# Fitting a helical minibinder to thiamine diphosphokinase

A protein surface that mixes nonpolar side chains with exposed backbone poses two chemical problems. A binder must cover the nonpolar patches closely, and it must replace the hydrogen bonds that polar groups lose when water is displaced. Here a 69-residue minibinder meets such a surface, formed by helices and loops of thiamine diphosphokinase from Oscillospiraceae.

Target sequence: MEGMEEVKTCLIIGAAPLQNPHSLLSVYHLNDFVICADGGLQAAQECGICPDLAVGDFDSFQGVVPKELPVIPLNPRKDDTDMLAAVNAGLERGFRRFVLAGSLGGRLDHSYGNLCVLHHLHELGCDAVLVGEKEEAYLIGAGEVRQLDCAVGTTVSVFPYACNICNVSYAGMRYPLDHHDLFSDLHQLPMGVSNVVEESPCSIAVHSGMALVLIVKEL

Starting binder: QPSESEVDDVFRRLFEKYRRAVKDADGDEEEEEITFKRFLNNVIYYLEQNGSDPEELEELLARFLERNQ

Co-folded model of the target and the binder:
Amino acid sequence: MEGMEEVKTCLIIGAAPLQNPHSLLSVYHLNDFVICADGGLQAAQECGICPDLAVGDFDSFQGVVPKELPVIPLNPRKDDTDMLAAVNAGLERGFRRFVLAGSLGGRLDHSYGNLCVLHHLHELGCDAVLVGEKEEAYLIGAGEVRQLDCAVGTTVSVFPYACNICNVSYAGMRYPLDHHDLFSDLHQLPMGVSNVVEESPCSIAVHSGMALVLIVKEL
Amino acid sequence: QPSESEVDDVFRRLFEKYRRAVKDADGDEEEEEITFKRFLNNVIYYLEQNGSDPEELEELLARFLERNQ
């Protein structure tokens, strides 16, 4: 029933600094439902992405707030981040596919918080990705396989996430793996870091645990 | 304020998204109208950041659309 219909994406534009806000146009589709979180409104305006909803406090915003734009104010008594509040607004509207732009490449603590939001969405069964200017982050859980439509030569790193061990298989990569354990201890980094796409599409399967996949699009 | 070449680049990229969305609508006229209104809203929103005269903005958009028809 639902799989035969068009699935709309909720694009959330967060406040992580962008050297070129026009990079947002690489992930924006005209039919997306766009939520701007906090300073993400500035970036959206700079590249012509008109939001459908905004979350945050815009009293001191120096750009243009669209005339009839709904704004959900942050409750100062809640601990929700702007990104989490925006995600909750999308979930309340029935979205199950999320692109979280403006979410990486700034302060590490904010980026880590956004990984927690990504994990939350994955636990809810949503299809979600964090997108920065030069990187993307996905989660793949046990029993899942993800195809990656990355250009040949793209760097891909894979780490256990929220677990001590994950078991993975890679296809179409320079360093293929077949039902191989990745460990979260100090010595596992060389195993998962900086693999390279050699066939597009390539794939990553997770047989047990959960994996964080980081794609580096350019340097 | 963005340069003329930056404005043209944003218009071109938004117009390409419009063309793709119209193709995906596969002749559905209601969907095409909604898609065009989304495209126009994006362009207008981008131009409002410049504080430009609404008539000048409409002229810029009209010339862009004629060039890319």

All structures and effects described here come from computation, and none has been measured. Each step alters the baseline, the best design up to that point. Initially, the binder's first helix lies along target H22, L25, Y28 and L30, while its second reaches from L30 to the Q45–P51 segment and P66.

## Step 1: E6->D + F39->L + Y45->E

Binder Y45 packs against target Q45, I49, C50, P51 and P66 and hydrogen-bonds to the V64 backbone. Binder F39 grazes target L30, and E6 has no steady partner. The variant ranks far worse, with no reliable pose. A carboxylate is probably a poor replacement for a ring in such nonpolar surroundings.

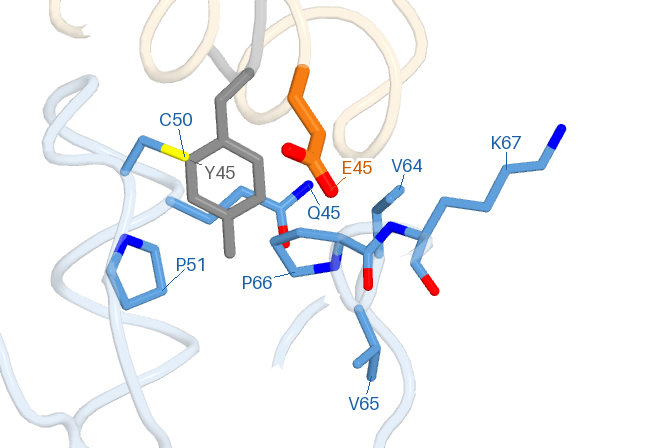
Y45->E overlaid on the baseline pose near target C50, P51 and P66, with the old side chain gray, the new one orange and target residues blue. These views use one predicted model apiece and draw its polar contacts as dashes; the text goes by what most predictions agree on, which may be fewer bonds.

## Step 2: D9->Y + Y45->L + E48->I

Alongside the well-packed Y45, binder D9 brushes target H22, and E48 brushes target Q45 and V64. Predicted binding is weaker. Binder Y9 now rests on target H22, but I48 finds no steady partner and L45 retains only target C50. Leucine seems too small to span the patch.

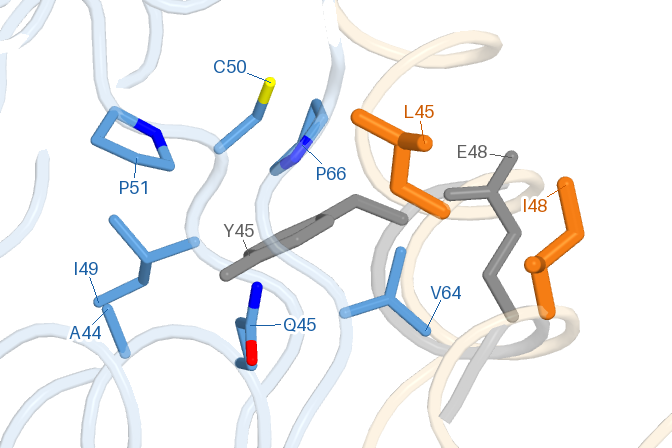
Y45->L and E48->I beside target Q45, C50 and V64.

## Step 3: R38->Y + F39->M + Y45->F

Binder R38 packs on target L30, hydrogen-bonds to the L30 and D32 backbones, and forms a salt bridge with D52. It changes together with F39 and Y45. This design ranks far worse and cannot be placed with confidence. Losing the arginine's polar links may contribute, though the three effects cannot be separated.

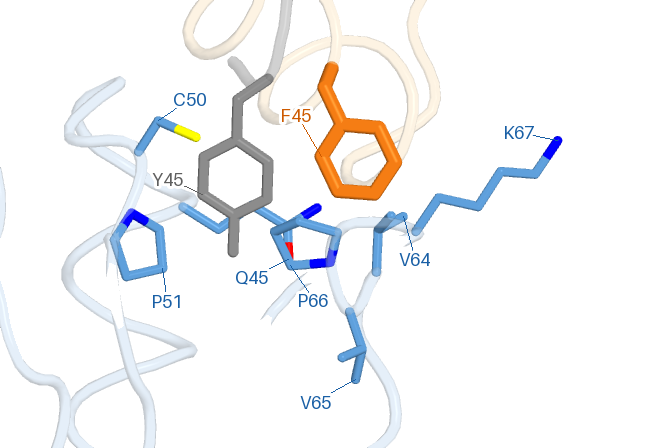
Y45->F overlaid on the baseline pose near target C50, P51 and V64.

## Step 4: E6->Y + L14->F + Y45->V

Binder L14 rests on target G48, E6 is free, and Y45 covers its usual patch. The result ranks far worse, without a dependable pose. Valine probably lacks the reach of tyrosine, and phenylalanine may crowd the target's glycine.

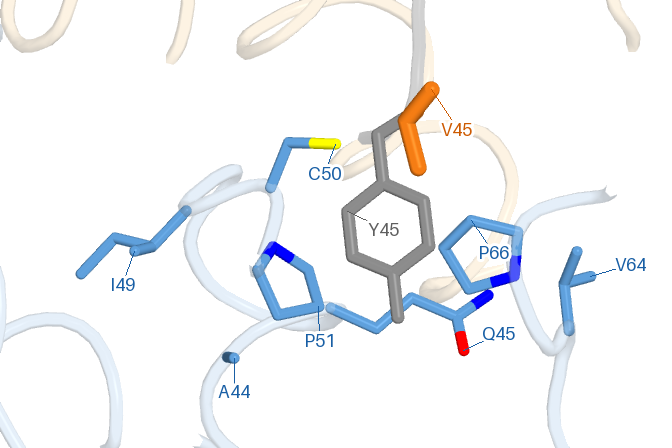
Y45->V overlaid on the baseline pose near target I49, P51 and P66.

## Step 5: R13->G + R38->K + Y45->F

Binder R13 packs on target L25 and hydrogen-bonds to the H22 backbone, while R38 and Y45 have the contacts described above. The variant is predicted to bind better, and all three substitutions enter the baseline.

Binder F45 gives up the hydrogen bond to target V64 but adds packing on A44 and G48. Binder K38 keeps target L30 without the salt bridge, and G13 hardly reaches target L25. Broader coverage by the ring plausibly outweighs the lost polar contacts, although no substitution is isolated. Evidently F45 alone does not explain step 3.

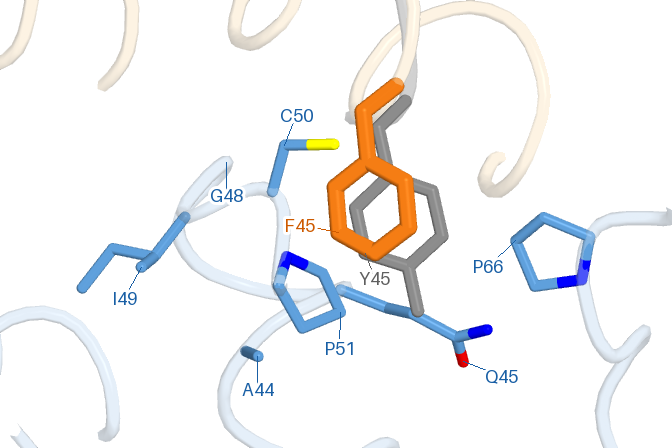
Y45->F among target A44, G48, C50, P51 and P66.

## Step 6: L14->V + F45->L

Binder L14 contacts target G48, and F45 spans the patch from target A44 to P66. Shortening both gives a design that ranks far worse and has no convincing pose. The likely cost is lost nonpolar coverage.

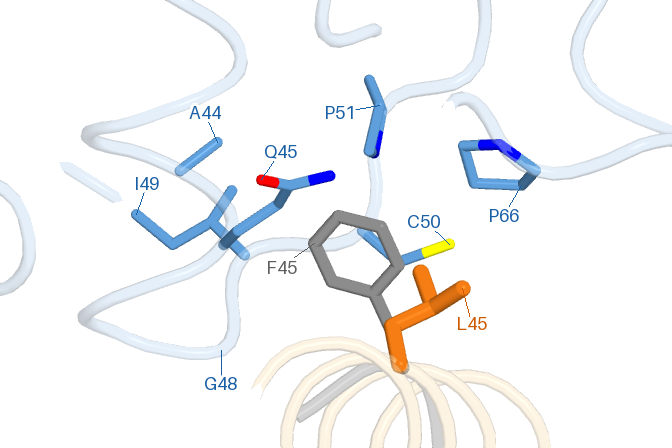
F45->L overlaid on the baseline pose near target A44, C50 and P66.

## Step 7: Q49->Y + S52->F

Binder Q49 hydrogen-bonds to target Q45 and packs on Q45 and V64, while binder S52, in a loop, has no steady contact. Predicted binding is stronger, and both substitutions are carried forward.

Binder Y49 lies against target Q45 and E46, whose side-chain carbons can support a ring while their polar tips stay in water. Since binder F52 makes no steady contact, the tyrosine is the likelier contributor, though it is not tested alone.

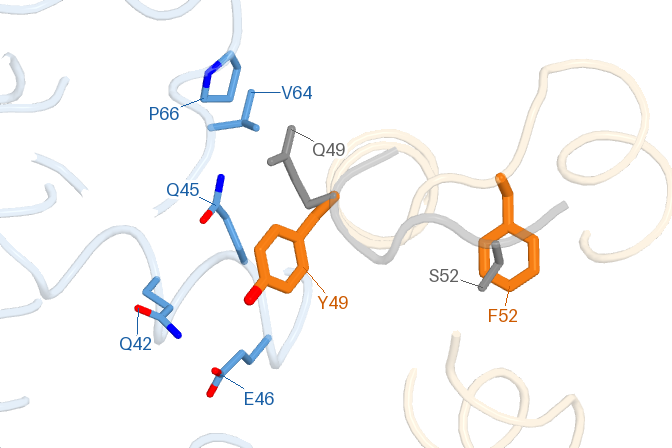
Q49->Y and S52->F, shown with target Q45, E46 and V64.

## Step 8: V10->S + K17->R + A21->V

Binder V10 packs on target H22, and A21 on target L30. Binder K17 lies along target L25 and Y28 and hydrogen-bonds to both backbones. The variant ranks far worse. Binder R17 keeps the bond to target L25 but shifts its packing to L30, which binder Y18 no longer contacts. Binder S10 and V21 only skim the target, suggesting a poorly seated first helix.

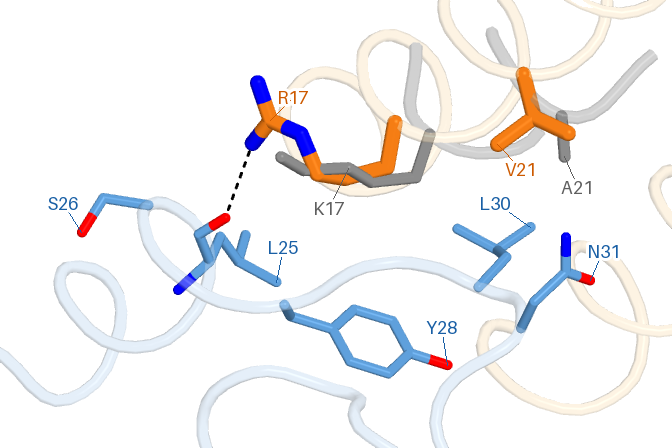
K17->R and A21->V beside target L25, Y28 and L30.

## Step 9: L14->K + N42->D + Y46->R

Binder N42 hydrogen-bonds to target Y28 and the C50 backbone. Binder L14 and Y46 both touch target G48, with Y46 also on E46. Predicted binding is much weaker.

Binder D42 preserves both hydrogen bonds, and K14 and R46 add bonds to the target backbone. However, binder V10 loses target H22, and K17 loses target L25. The new bonds probably fail to repay the cost of removing water from three charged groups.

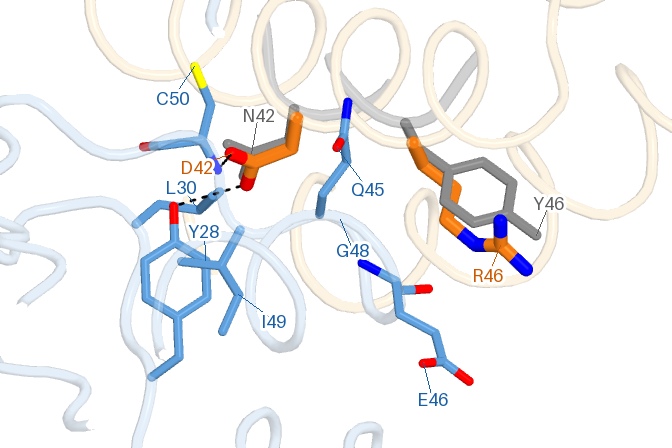
N42->D and Y46->R near target Y28, E46, G48 and C50.

## Step 10: A21->R + N41->I + F45->L

Binder A21 sits on target L30, N41 grazes target C50, and F45 covers the neighboring patch. This combination ranks far worse, and its pose is uncertain. Leucine again accompanies a decline at position 45, and arginine may be too bulky for position 21.

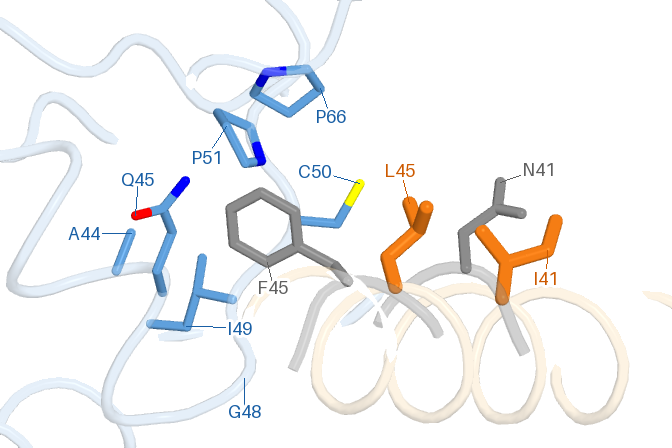
F45->L and N41->I near target C50, P51 and P66.

## Step 11: K17->H + K38->R + N42->Q

Binder K17 and N42 hydrogen-bond to the target around Y28, and K38 packs on target L30. The design ranks far worse, with no trustworthy pose. Arginine served at position 38 in the starting binder, so altered hydrogen-bond geometry at 17 or 42 is the more plausible cause.

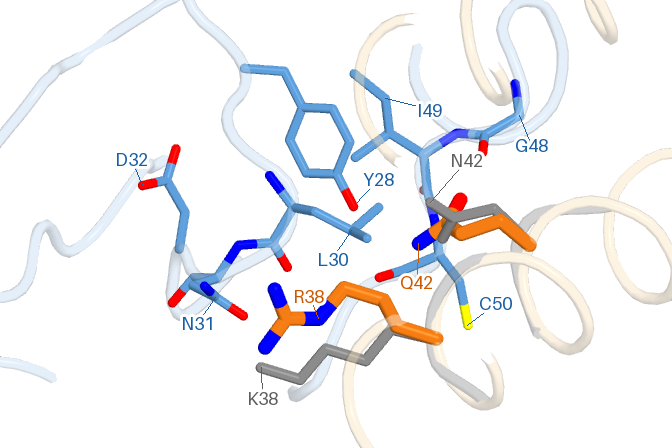
N42->Q and K38->R overlaid on the baseline pose near target Y28, L30 and C50.

## Step 12: V10->S + K17->R

Binder V10 covers target H22, and K17 bonds to the target's L25 and Y28 backbones. The pair is predicted to weaken binding. Binder S10 hydrogen-bonds to target H22, while R17 packs on target Y28 and L30 without either backbone bond. Step 8 differs only by A21->V and ranks lower still, suggesting that valine fits poorly against target L30.

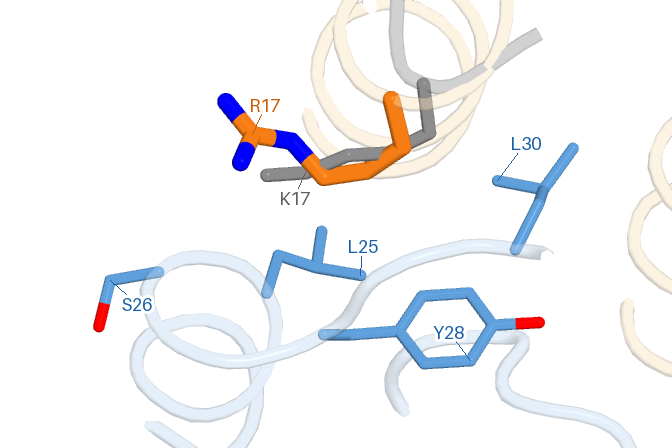
K17->R beside target L25, Y28 and L30.

## Step 13: A21->V + N41->Q + N42->L

Binder A21 touches target L30, N41 is at the edge of target C50, and N42 bridges target Y28 and C50. The variant ranks far worse and yields no reliable pose. Leucine cannot form the bridging hydrogen bonds, and valine may add its own penalty.

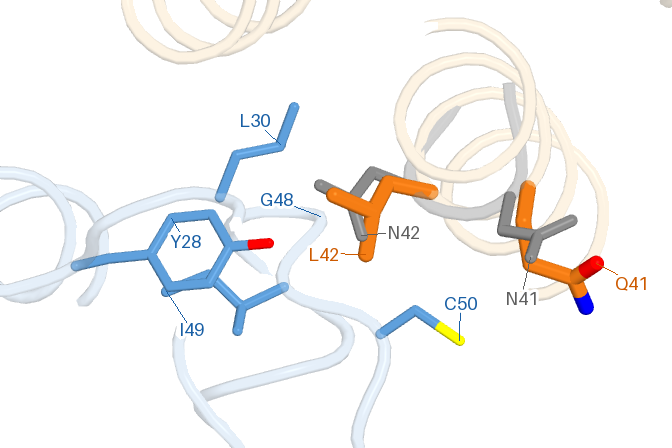
N42->L and N41->Q overlaid on the baseline pose near target Y28 and C50.

## Step 14: K17->R + N41->K

Binder K17 holds target L25 and Y28, whereas N41 scarcely meets target C50. Predicted binding is essentially unchanged, so the baseline stays. Binder R17 hydrogen-bonds to target H29 and the Y28 backbone, and K41 packs on target C50, but F45 loses target A44 and P66. Gains and losses appear to cancel, so arginine at 17 is not always costly.

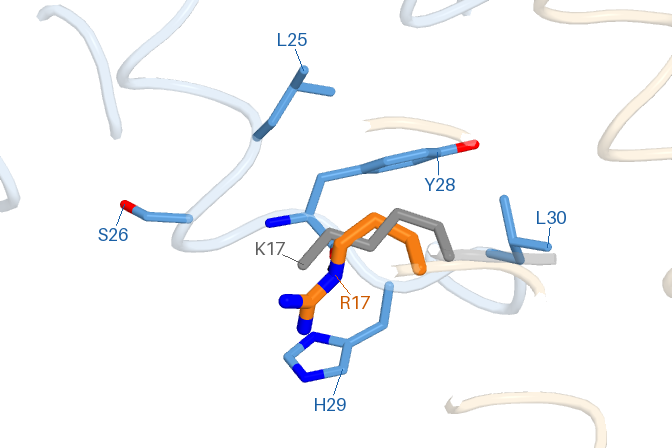
K17->R near target Y28, H29 and L30.

## Step 15: E31->Q + F39->L + N42->F

Binder E31 and F39 lightly touch target N31 and L30, respectively, while N42 makes its bridge. The design ranks far worse, with an uncertain pose. A bulky ring unable to replace the asparagine's hydrogen bonds is the likeliest cause.

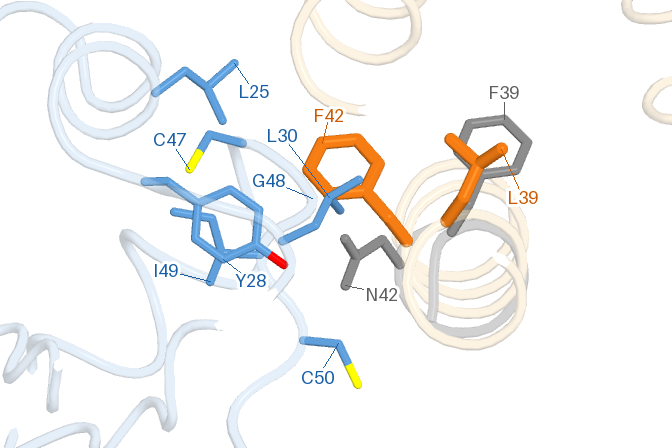
N42->F and F39->L near target Y28, L30 and C50.

## Step 16: L14->V + E31->A + N42->L

Binder L14 rests on target G48, E31 skims target N31, and N42 links target Y28 and C50. This variant is predicted to bind much worse. The pose shifts, and binder V14 and A31 have no steady contacts. Binder L42 packs on target Y28 and G48 without hydrogen bonds, hinting that the asparagine helps fix the binder's position.

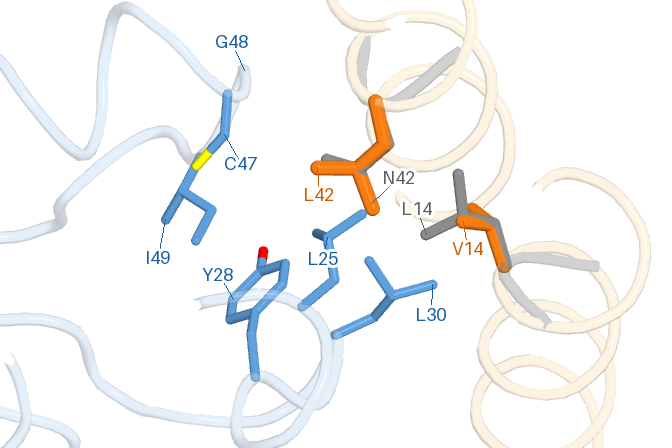
N42->L and L14->V near target Y28 and G48, with the baseline binder overlaid on the new pose.

## Step 17: L14->S + K17->R

Binder L14 meets target G48, and K17 grips the backbone at target L25 and Y28. Predicted binding is weaker. Binder S14 loses steady contact, R17 packs without the backbone bonds, and V10 leaves target H22. Serine probably provides too little support for the first helix.

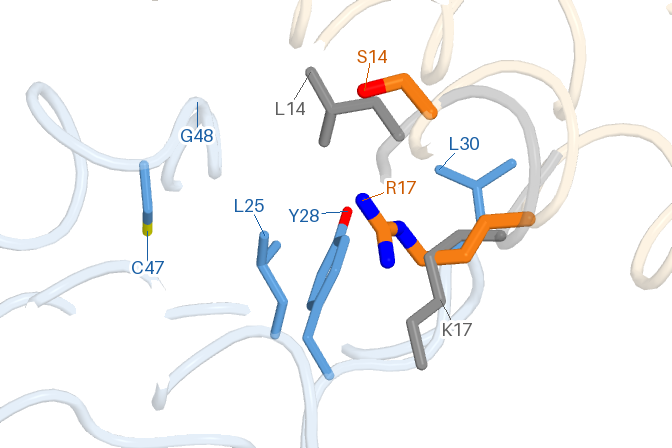
K17->R and L14->S near target L25, Y28 and G48.

## Step 18: E31->Q + N42->Q + Y49->L

Binder E31 grazes target N31, N42 bridges target Y28 and C50, and Y49 covers target Q45 and E46. The result ranks far worse and lacks a dependable pose. Glutamine's extra carbon may misplace the amide, while leucine offers less surface than tyrosine.

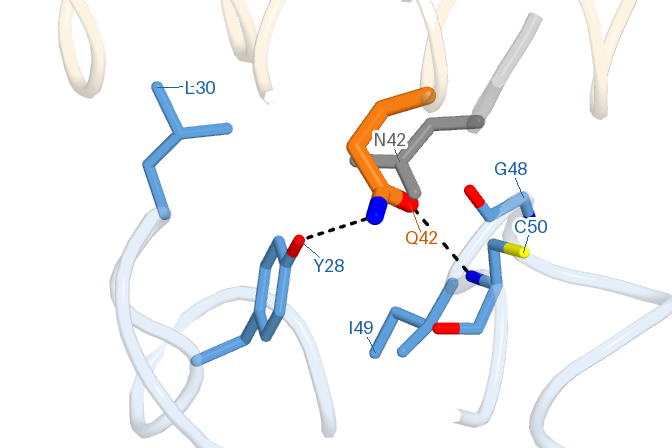
N42->Q near target Y28, G48 and C50.

## The resulting design

The best design is that of step 7, combining R13->G + R38->K + Y45->F + Q49->Y + S52->F. It ranks far better than the start, and its interface is predicted with confidence.

Final binder: QPSESEVDDVFRGLFEKYRRAVKDADGDEEEEEITFKKFLNNVIFYLEYNGFDPEELEELLARFLERNQ

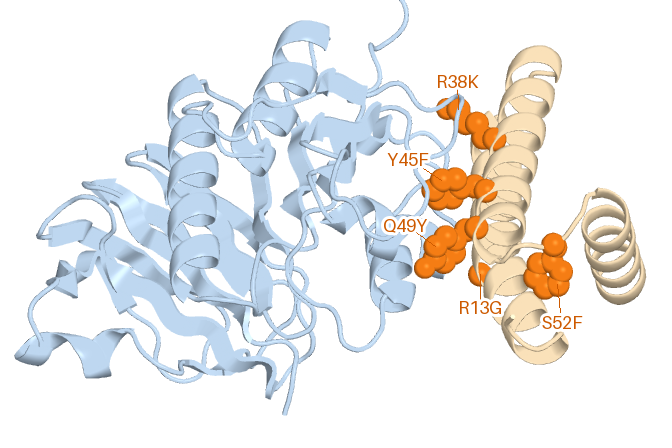
The final complex, with the target pale blue, the binder pale orange and side chains that differ from the start as orange spheres.

## What this target wants

The predictions favor aromatic residues on the binder's second helix: phenylalanine at 45 over the target's A44, G48–P51 and P66, and tyrosines at 46 and 49 beside target E46. They also favor asparagine at binder position 42, bridging target Y28 and the C50 backbone. Every variant replacing it ranks far worse, although each carries other substitutions.

On the first helix, the preferred residues are valine at 10 against target H22, leucine at 14 against G48, and lysine at 17 for the L25 and Y28 backbones, with arginine sometimes tolerated. A small alanine at 21 joins binder Y18, T35 and K38 around target L30.

The predictions argue against smaller side chains at binder positions 14 and 45, added bulk at 21, nonpolar or longer residues at 42, and clustered charges near target G48. Extra hydrogen bonds appear to be a poor trade when they cost close packing.